# Design review: a minibinder against the sulfur reduction protein DsrE

An isoleucine on one of the target's helices lay at the heart of this site, in a hydrophobic patch lined with leucines and rimmed by lysines. The target was the sulfur reduction protein DsrE from Flavobacteriaceae, and the binder was a helical design of 77 residues.

Target sequence: MKTPIHYITILGLVLLSTITLHAQHVNPEKHNYFILSKNIQQLKPITITAHALAEEDPKNHGELHVVFCGKTVRDIPGSAFFNQLLEDSKSAPIKIFVCGLSLKKFNVTPDNLPENIKVIDNGILYALQMKKQGFITLTI

Starting binder: MLERLRRILEDLKKTNEEGEDFIRRVVEAVLYLLANGGSAEEVEEALELAEEMVPDDDETKRVFEEVAQIFRDYAAQ

Predicted structure:
Amino acid sequence: MKTPIHYITILGLVLLSTITLHAQHVNPEKHNYFILSKNIQQLKPITITAHALAEEDPKNHGELHVVFCGKTVRDIPGSAFFNQLLEDSKSAPIKIFVCGLSLKKFNVTPDNLPENIKVIDNGILYALQMKKQGFITLTI
Amino acid sequence: MLERLRRILEDLKKTNEEGEDFIRRVVEAVLYLLANGGSAEEVEEALELAEEMVPDDDETKRVFEEVAQIFRDYAAQ
């Protein structure tokens, strides 16, 4: 029999993380996509891609999530360019997030983010959890 | 591996609560990856992404490097 103390510790860590994600309800029978990006300018080609994927197989298209991580988050507050990309993205079925670890590292206050962007506390863990849920994942 | 990681986090929390919070979140992510059959390549990718976000204090940087090496060694088995 394996050592139950180690499994309890691992399970405890995983369960704590998964509790924070219970609000992410997606249909596992649909094609769901997750994109991790380190460059907010990529929202434009991501929006184009979201349209193309939805048109390819509209009855099976689920959700596309994009998470911005890294130093690119410094460029979000007050950016007229990025605000235009956000406005253009409203025509596509995209959910836009930023990594909370990146916001802390690069000193970006969540209150300074546009209204269309949600914060994910641990974007690394989130990407992995989406992969386990069957999201087709891409890092760009 | 798990007991060593737990002790590292407990010790760091005594002196650097913000650093411990970051390291714990990295540990949570990589343990999740390993529990779900993640490859050594996937572990390295997660660690490289986490490295970009390490707080700018020397203690947390040293602890991150120690934790990263523990995971790299484990994934190489």

Every verdict on binding came from a prediction, and the structures too were computed rather than measured.

In the starting design, the binder's second and third helices covered that isoleucine, Ile124, along with target Leu101, Leu125 and Leu128. Acidic binder residues paired with target Lys38, Lys104, Lys105 and Lys131 around the rim. Each variant was made from and compared with the parent, meaning the best design up to that point.

## The third helix and the loop beyond it

The first variant changed binder Leu2 to Ile, Ala46 to Ser and Met53 to Val. Leu2 had no lasting contact with the target, Ala46 grazed target Ile124, and Met53 lay against target Leu101, Ser102 and Ile124. With these substitutions, the binder was predicted to grip the target far worse. No reliable bound arrangement emerged. Valine may have been too short to fill the methionine's place, though its effect could not be separated from the others.

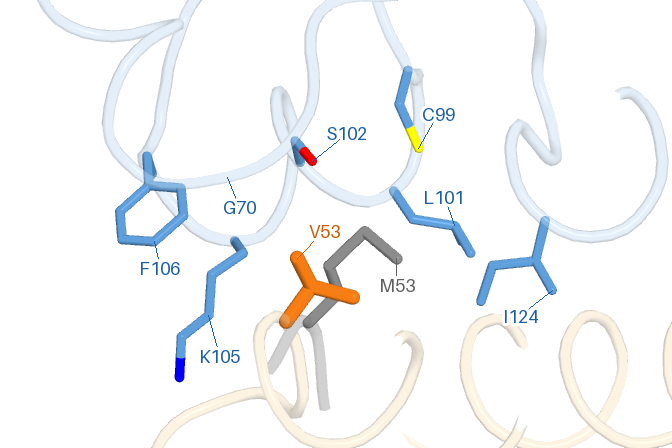
Binder Met53 to Val near target Leu101, Ser102 and Ile124, with the old side chain in gray, the new one in orange and target residues in blue. Here and below, any dashes link polar atoms that lie close in one sampled model; some don't hold up in repeat predictions, and the text doesn't count them.

Binder Glu52 to Arg reversed the charge of a third-helix residue that formed a salt bridge with target Lys38. The variant was dropped, as it was predicted to bind far worse. Its position on the target was uncertain, but the likely cause was that an attraction to the lysine had become a repulsion.

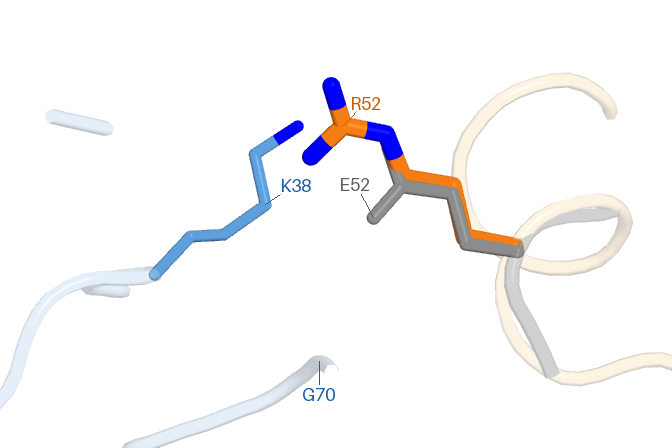
Binder Glu52 to Arg, laid onto the parent's pose beside target Lys38 and Gly70.

Binder Glu52 to Trp replaced the same partner of target Lys38 with a large, neutral aromatic. With tryptophan introduced, the computed affinity fell steeply. The model settled on no dependable complex. Because tryptophan carries no charge, the result suggested that losing the acid could be costly even without repulsion, although bulk may also have mattered.

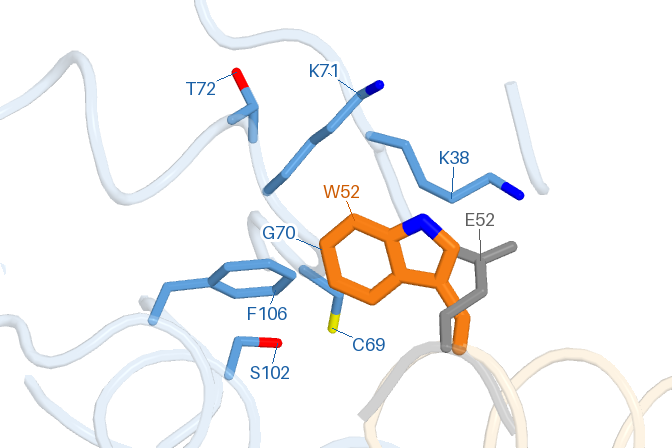
Binder Glu52 to Trp, laid onto the parent's pose near target Lys38, Cys69 and Phe106.

Binder Pro55 to Ala altered the loop after the third helix, where the proline only brushed target Lys105. The variant's affinity was expected to sink far below the parent's. It could not be placed with confidence, and so light a contact hardly explained the loss. Proline restricts the backbone, and may have held binder Val54 and Asp56 ready for their backbone hydrogen bond and salt bridge to that lysine.

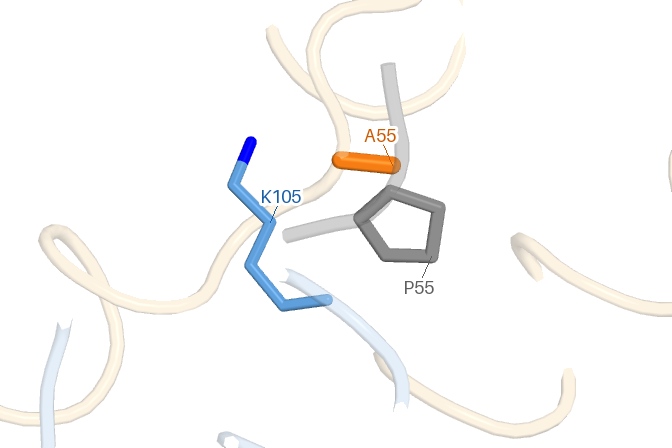
Binder Pro55 to Ala next to target Lys105.

## The hydrophobic patch and its edges

Binder Leu33 to Ile reshaped a second-helix side chain that rested on target Leu128. This change sharply decreased the binder's predicted affinity. No trustworthy pose was available to inspect. The two residues are the same size, so shape was the likely issue: isoleucine branches next to the backbone, where it can crowd its neighbours in a helix.

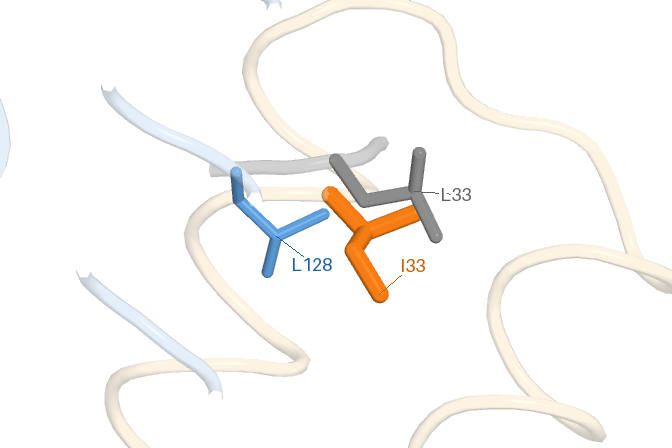
Binder Leu33 to Ile beside target Leu128.

Binder Met53 to Glu put an acid where methionine had nestled among target Leu101, Ser102 and Ile124. With glutamate there, the modelled grip on the target was far worse. The binding geometry was left unresolved. Burying a charge against leucine and isoleucine would mean stripping away its water with little in return, a plausible reason for the loss.

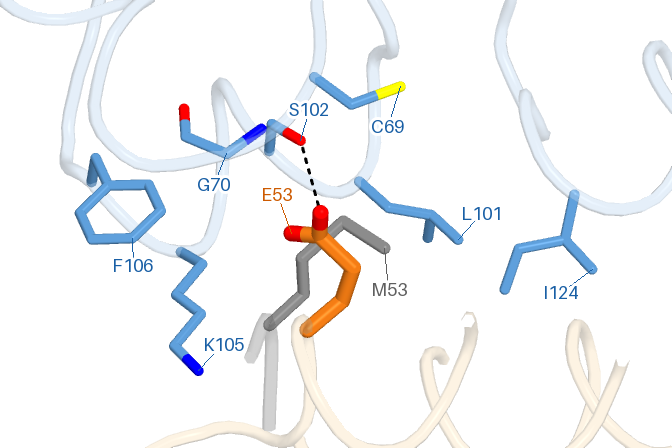
Binder Met53 to Glu among target Leu101, Ser102, Phe106 and Ile124.

Another variant combined binder Glu28 to Gly, Ala29 to Gln and Glu42 to Asp. Glu28 skimmed target Leu125, Ala29 sat against target Ile124 and Leu125, and Glu42, on the third helix, formed a salt bridge with target Lys131. Predicted to bind far worse, this variant was set aside. It gave no credible docked structure. Glycine could have loosened the helix, glutamine overfilled a tight space, or aspartate fallen short of the lysine, and this variant could not distinguish among them.

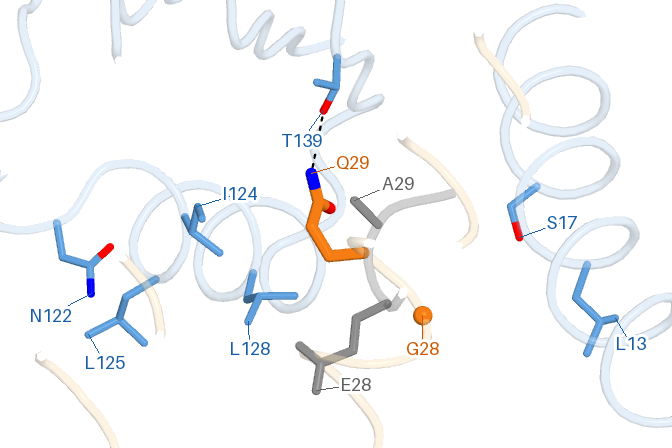
Binder Ala29 to Gln and Glu28 to Gly near target Asn122, Ile124, Leu125 and Leu128.

Binder Arg25 to Met removed a charge from the second helix. The arginine had leaned on target Leu101 and made a backbone hydrogen bond with target Asn122, while lying close to the like charge of target Lys104. With methionine introduced, the predicted affinity rose, and this variant became the parent. Met25 kept the leucine contact and the hydrogen bond, and also packed against target Asp121 and Asn122. The gain probably came from relieving repulsion while keeping a long, flexible side chain on the patch.

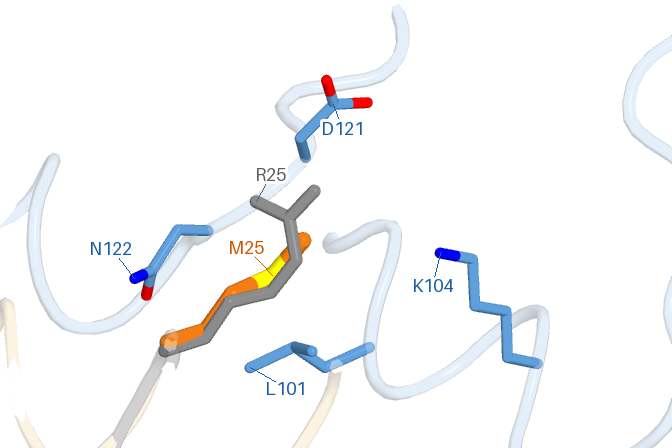
Binder Arg25 to Met with target Leu101, Lys104, Asp121 and Asn122.

## The flank at target Lys131 and Lys132

Binder Glu42 to Leu exchanged the salt-bridge partner of target Lys131 for a hydrophobic residue. The variant's affinity was predicted to drop far beneath that of the new parent. Where it would sit on the target remained unclear. Leucine cannot pair with a lysine's charge, so the missing salt bridge was the simplest explanation.

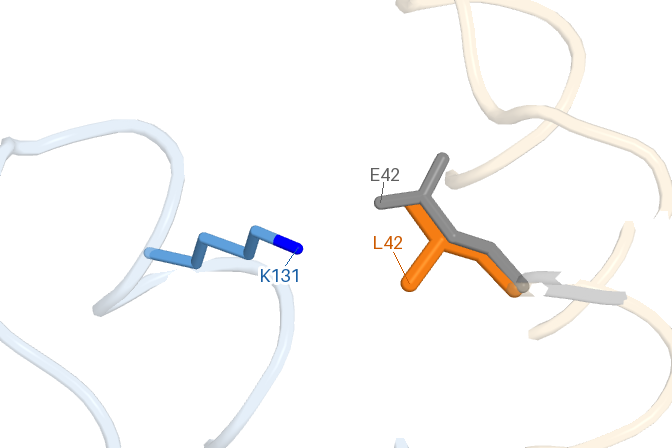
Binder Glu42 to Leu, laid onto the parent's pose beside target Lys131.

Binder Arg4 to Glu, Glu28 to Gln and Tyr32 to Phe came together. Arg4, on the first helix, had no stable target contact, Glu28 lightly touched target Asn122 and Leu125, and Tyr32 lay across target Leu125, Leu128 and Gln129. Within the binder, these changes increased the computed affinity, and all three were carried forward with Met25. Glu4 stayed off the interface and Gln28 remained marginal, while Phe32 kept the tyrosine's contacts and also reached target Lys132. A ring without a hydroxyl may have suited the leucine-rich surface, but the charge changes could also have contributed.

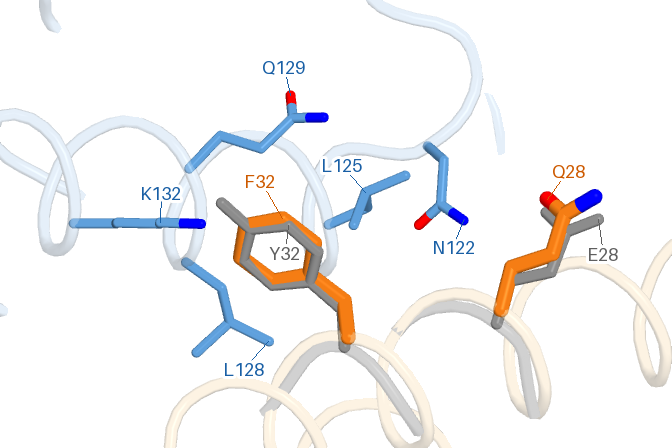
Binder Tyr32 to Phe and Glu28 to Gln with target Asn122, Leu125, Leu128, Gln129 and Lys132.

Binder Glu42 to Asp, now on its own, shortened the acid that paired with target Lys131 by one carbon. With aspartate, the binder was expected to hold the target far less well. Asp42 made no persistent contact with the target. In this setting the shorter side chain apparently failed to reach the lysine, so keeping the charge was not enough.

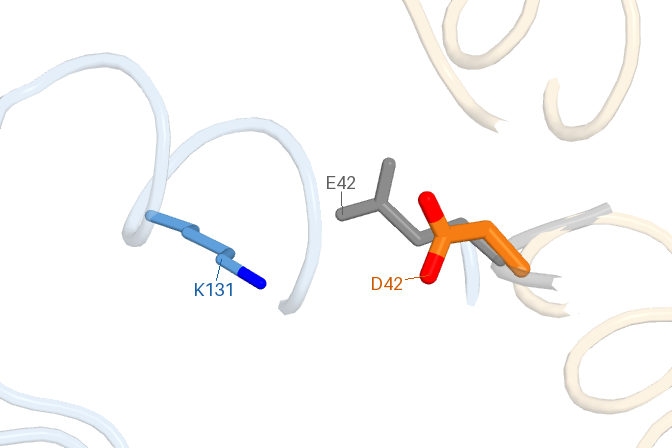
Binder Glu42 to Asp beside target Lys131.

## The second helix over target Leu101 and Leu128

Binder Phe22 to Met replaced a rigid ring resting on target Leu101 with a flexible chain. The variant was dropped, with far worse predicted binding. Met22 touched target Leu101 and Lys104, but the binder shifted, and its Met53 left target Ser102 and picked up target Cys69. The ring may have helped set how the binder sat on the patch.

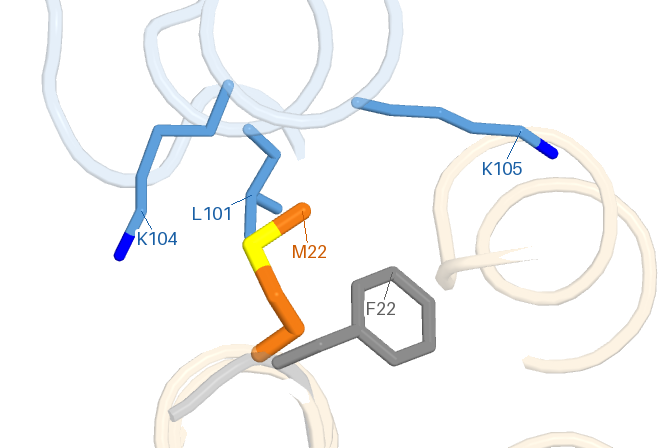
Binder Phe22 to Met near target Leu101, Lys104 and Lys105, with the parent laid onto the new pose.

Binder Leu33 to Ala trimmed the side chain lying on target Leu128 to a methyl group. With alanine introduced, the modelled affinity rose, and the substitution joined those already in the parent. Ala33 still packed against the same leucine, so no new partner explained the gain. Taken with the isoleucine result, this suggested a tight spot that suited a small, helix-favoring residue and tolerated branching near the backbone poorly.

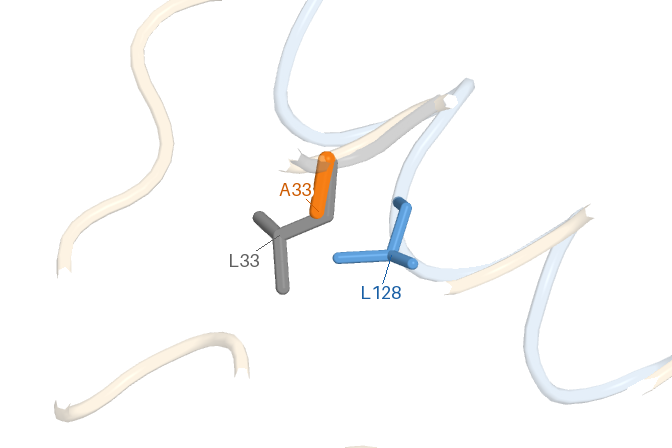
Binder Leu33 to Ala beside target Leu128, with the parent laid onto the new pose.

## The lysine rim and the binder's outer surface

Binder Glu52 to Trp was tried again in the parent carrying Ala33, where the glutamate still paired with target Lys38. The variant's computed affinity sank far below the parent's. This time the contacts could be read: Trp52 lay against target Leu36, Lys38 and Cys69, and binder Leu49 also reached target Leu36. The added packing apparently did not repay the lost salt bridge, in keeping with both earlier variants at this position.

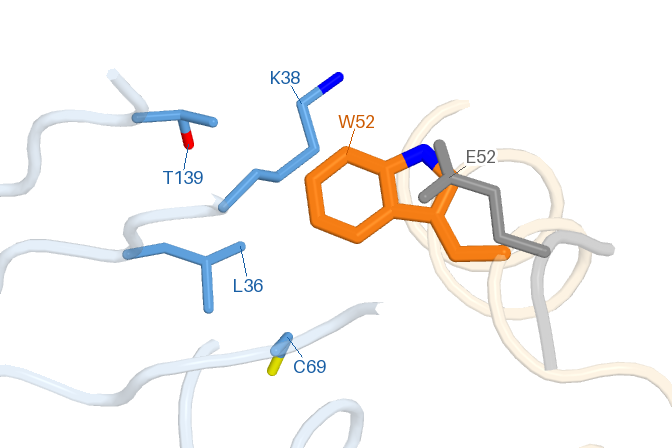
Binder Glu52 to Trp with target Leu36, Lys38 and Cys69.

Binder Lys14 to Asp and Thr15 to Asn, on the first helix, were combined with Glu20 to Tyr on the second. None of the original residues consistently touched the target. Together the changes left the predicted affinity about the same, and the parent was retained. The new residues also stayed clear of the target. Elsewhere, binder Gln28 settled against target Leu125, while binder Asp21 lost its salt bridge to target Lys104. These effects may have cancelled, or each may have been small.

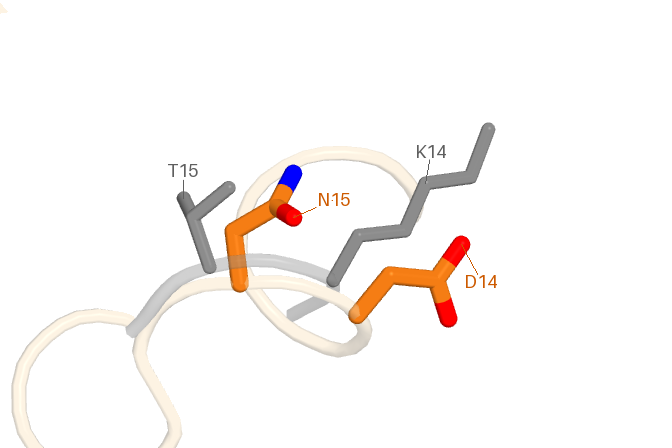
Binder Lys14 to Asp and Thr15 to Asn, with the parent laid onto the new pose and no target residue near enough to draw.

## Along the second and third helices

One variant joined binder Met25 to Ser, Gln28 to Ile and Val54 to Glu. Met25 lay against target Leu101 and Asn122, with a backbone hydrogen bond to the latter. Gln28 grazed target Asn122 and Leu125, and Val54, in the loop, made a backbone hydrogen bond with target Lys105. With this set, the binder was predicted to grip far worse. Both backbone bonds survived and Ile28 remained peripheral, but Ser25 packed only against Leu101. The binder also moved, losing the hydrogen bond from its Asn36 to target Lys132 and the contact between its Met53 and target Ser102. Reduced packing at position 25 was a plausible contributor, though it was not tested alone.

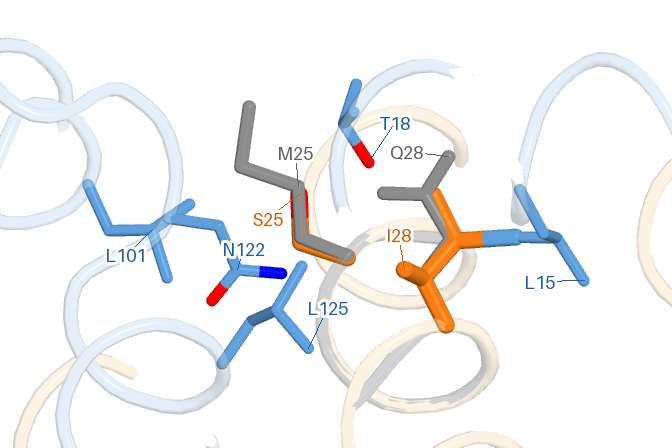
Binder Met25 to Ser and Gln28 to Ile near target Leu101, Asn122 and Leu125, with the parent laid onto the new pose.

Binder Leu34 to Ile changed a second-helix residue with no regular target contact. The prediction was essentially no gain and no loss, so the parent stood. Ile34 did not engage the target either, which was probably why an exchange so costly at neighbouring position 33 was tolerated here.

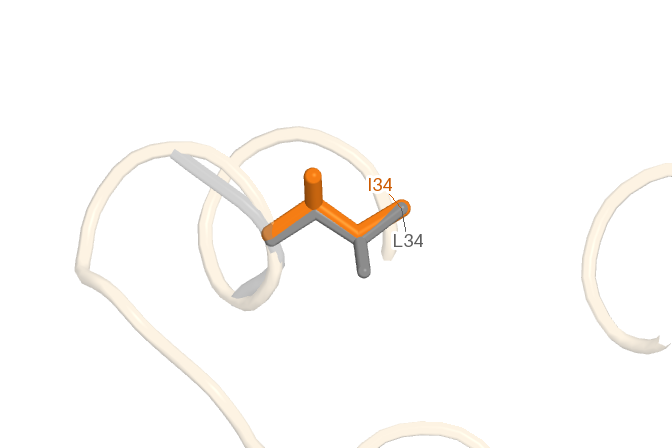
Binder Leu34 to Ile, with no target residue near enough to draw.

Binder Ala40 to Pro and Glu42 to Asp, on the third helix, came with Arg62 to Glu on the fourth. Of the original residues, only Glu42 engaged the target, packing against Lys131 and forming a salt bridge with it. With these substitutions introduced, the predicted affinity held about steady, and they were not carried forward. Here Asp42 kept both interactions, unlike the lone aspartate substitution. One or both accompanying changes may have brought the shorter acid within reach, which suggested that keeping the bridge mattered more than which acid made it.

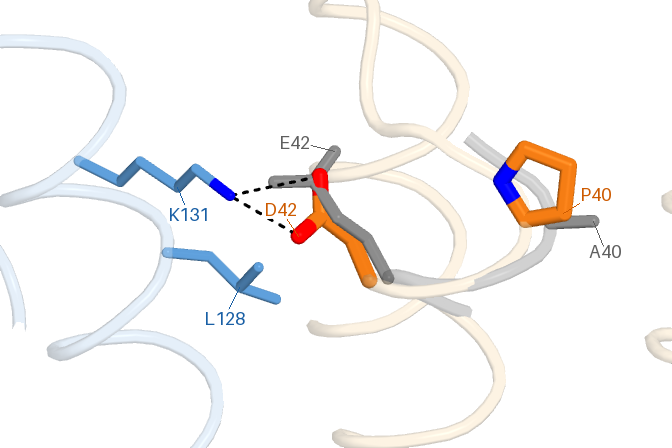
Binder Glu42 to Asp and Ala40 to Pro near target Leu128 and Lys131.

## The whole interface

The best design carried Arg4 to Glu, Arg25 to Met, Glu28 to Gln, Tyr32 to Phe and Leu33 to Ala. It was predicted to bind far better than the starting design, and its interface was modelled with confidence.

Final binder: MLEELRRILEDLKKTNEEGEDFIRMVVQAVLFALANGGSAEEVEEALELAEEMVPDDDETKRVFEEVAQIFRDYAAQ

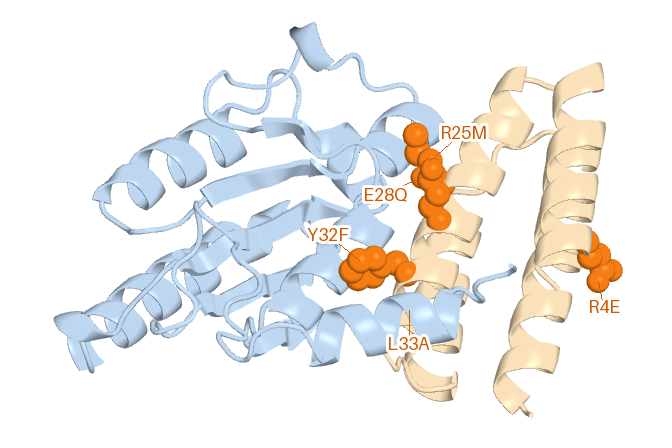
The final complex, with the target in pale blue, the binder in pale orange and side chains that differ from the start as orange spheres.

The predictions favored a binder with a closely fitted nonpolar center. That meant methionine at binder position 53 against target Cys99, Leu101, Ser102 and Ile124, and another long, uncharged side chain at 25 against target Leu101 and Asn122. Alanines at binder positions 29 and 33 lay over target Ile124, Leu125 and Leu128, with binder Leu49, never varied, also covering the isoleucine. Phenylalanine fitted at binder position 32, though its benefit was never isolated. Binder Phe22 and Pro55 were also worth keeping, perhaps as structural supports, although neither was among the final design's main contacts.

Around that center, the predictions favored acids that reached the target's lysines, above all binder Glu52 to Lys38 and Glu42 to Lys131, where glutamate was more dependable than aspartate. Binder Asp21 paired with target Lys104, binder Val54 and Asp56 held target Lys105, and binder Asn36 hydrogen-bonded to target Lys132. The modelling argued against positive charge beside these lysines, an acid at binder position 53, branching near the backbone at 33, and trading the salt bridges at 42 or 52 for hydrophobic bulk.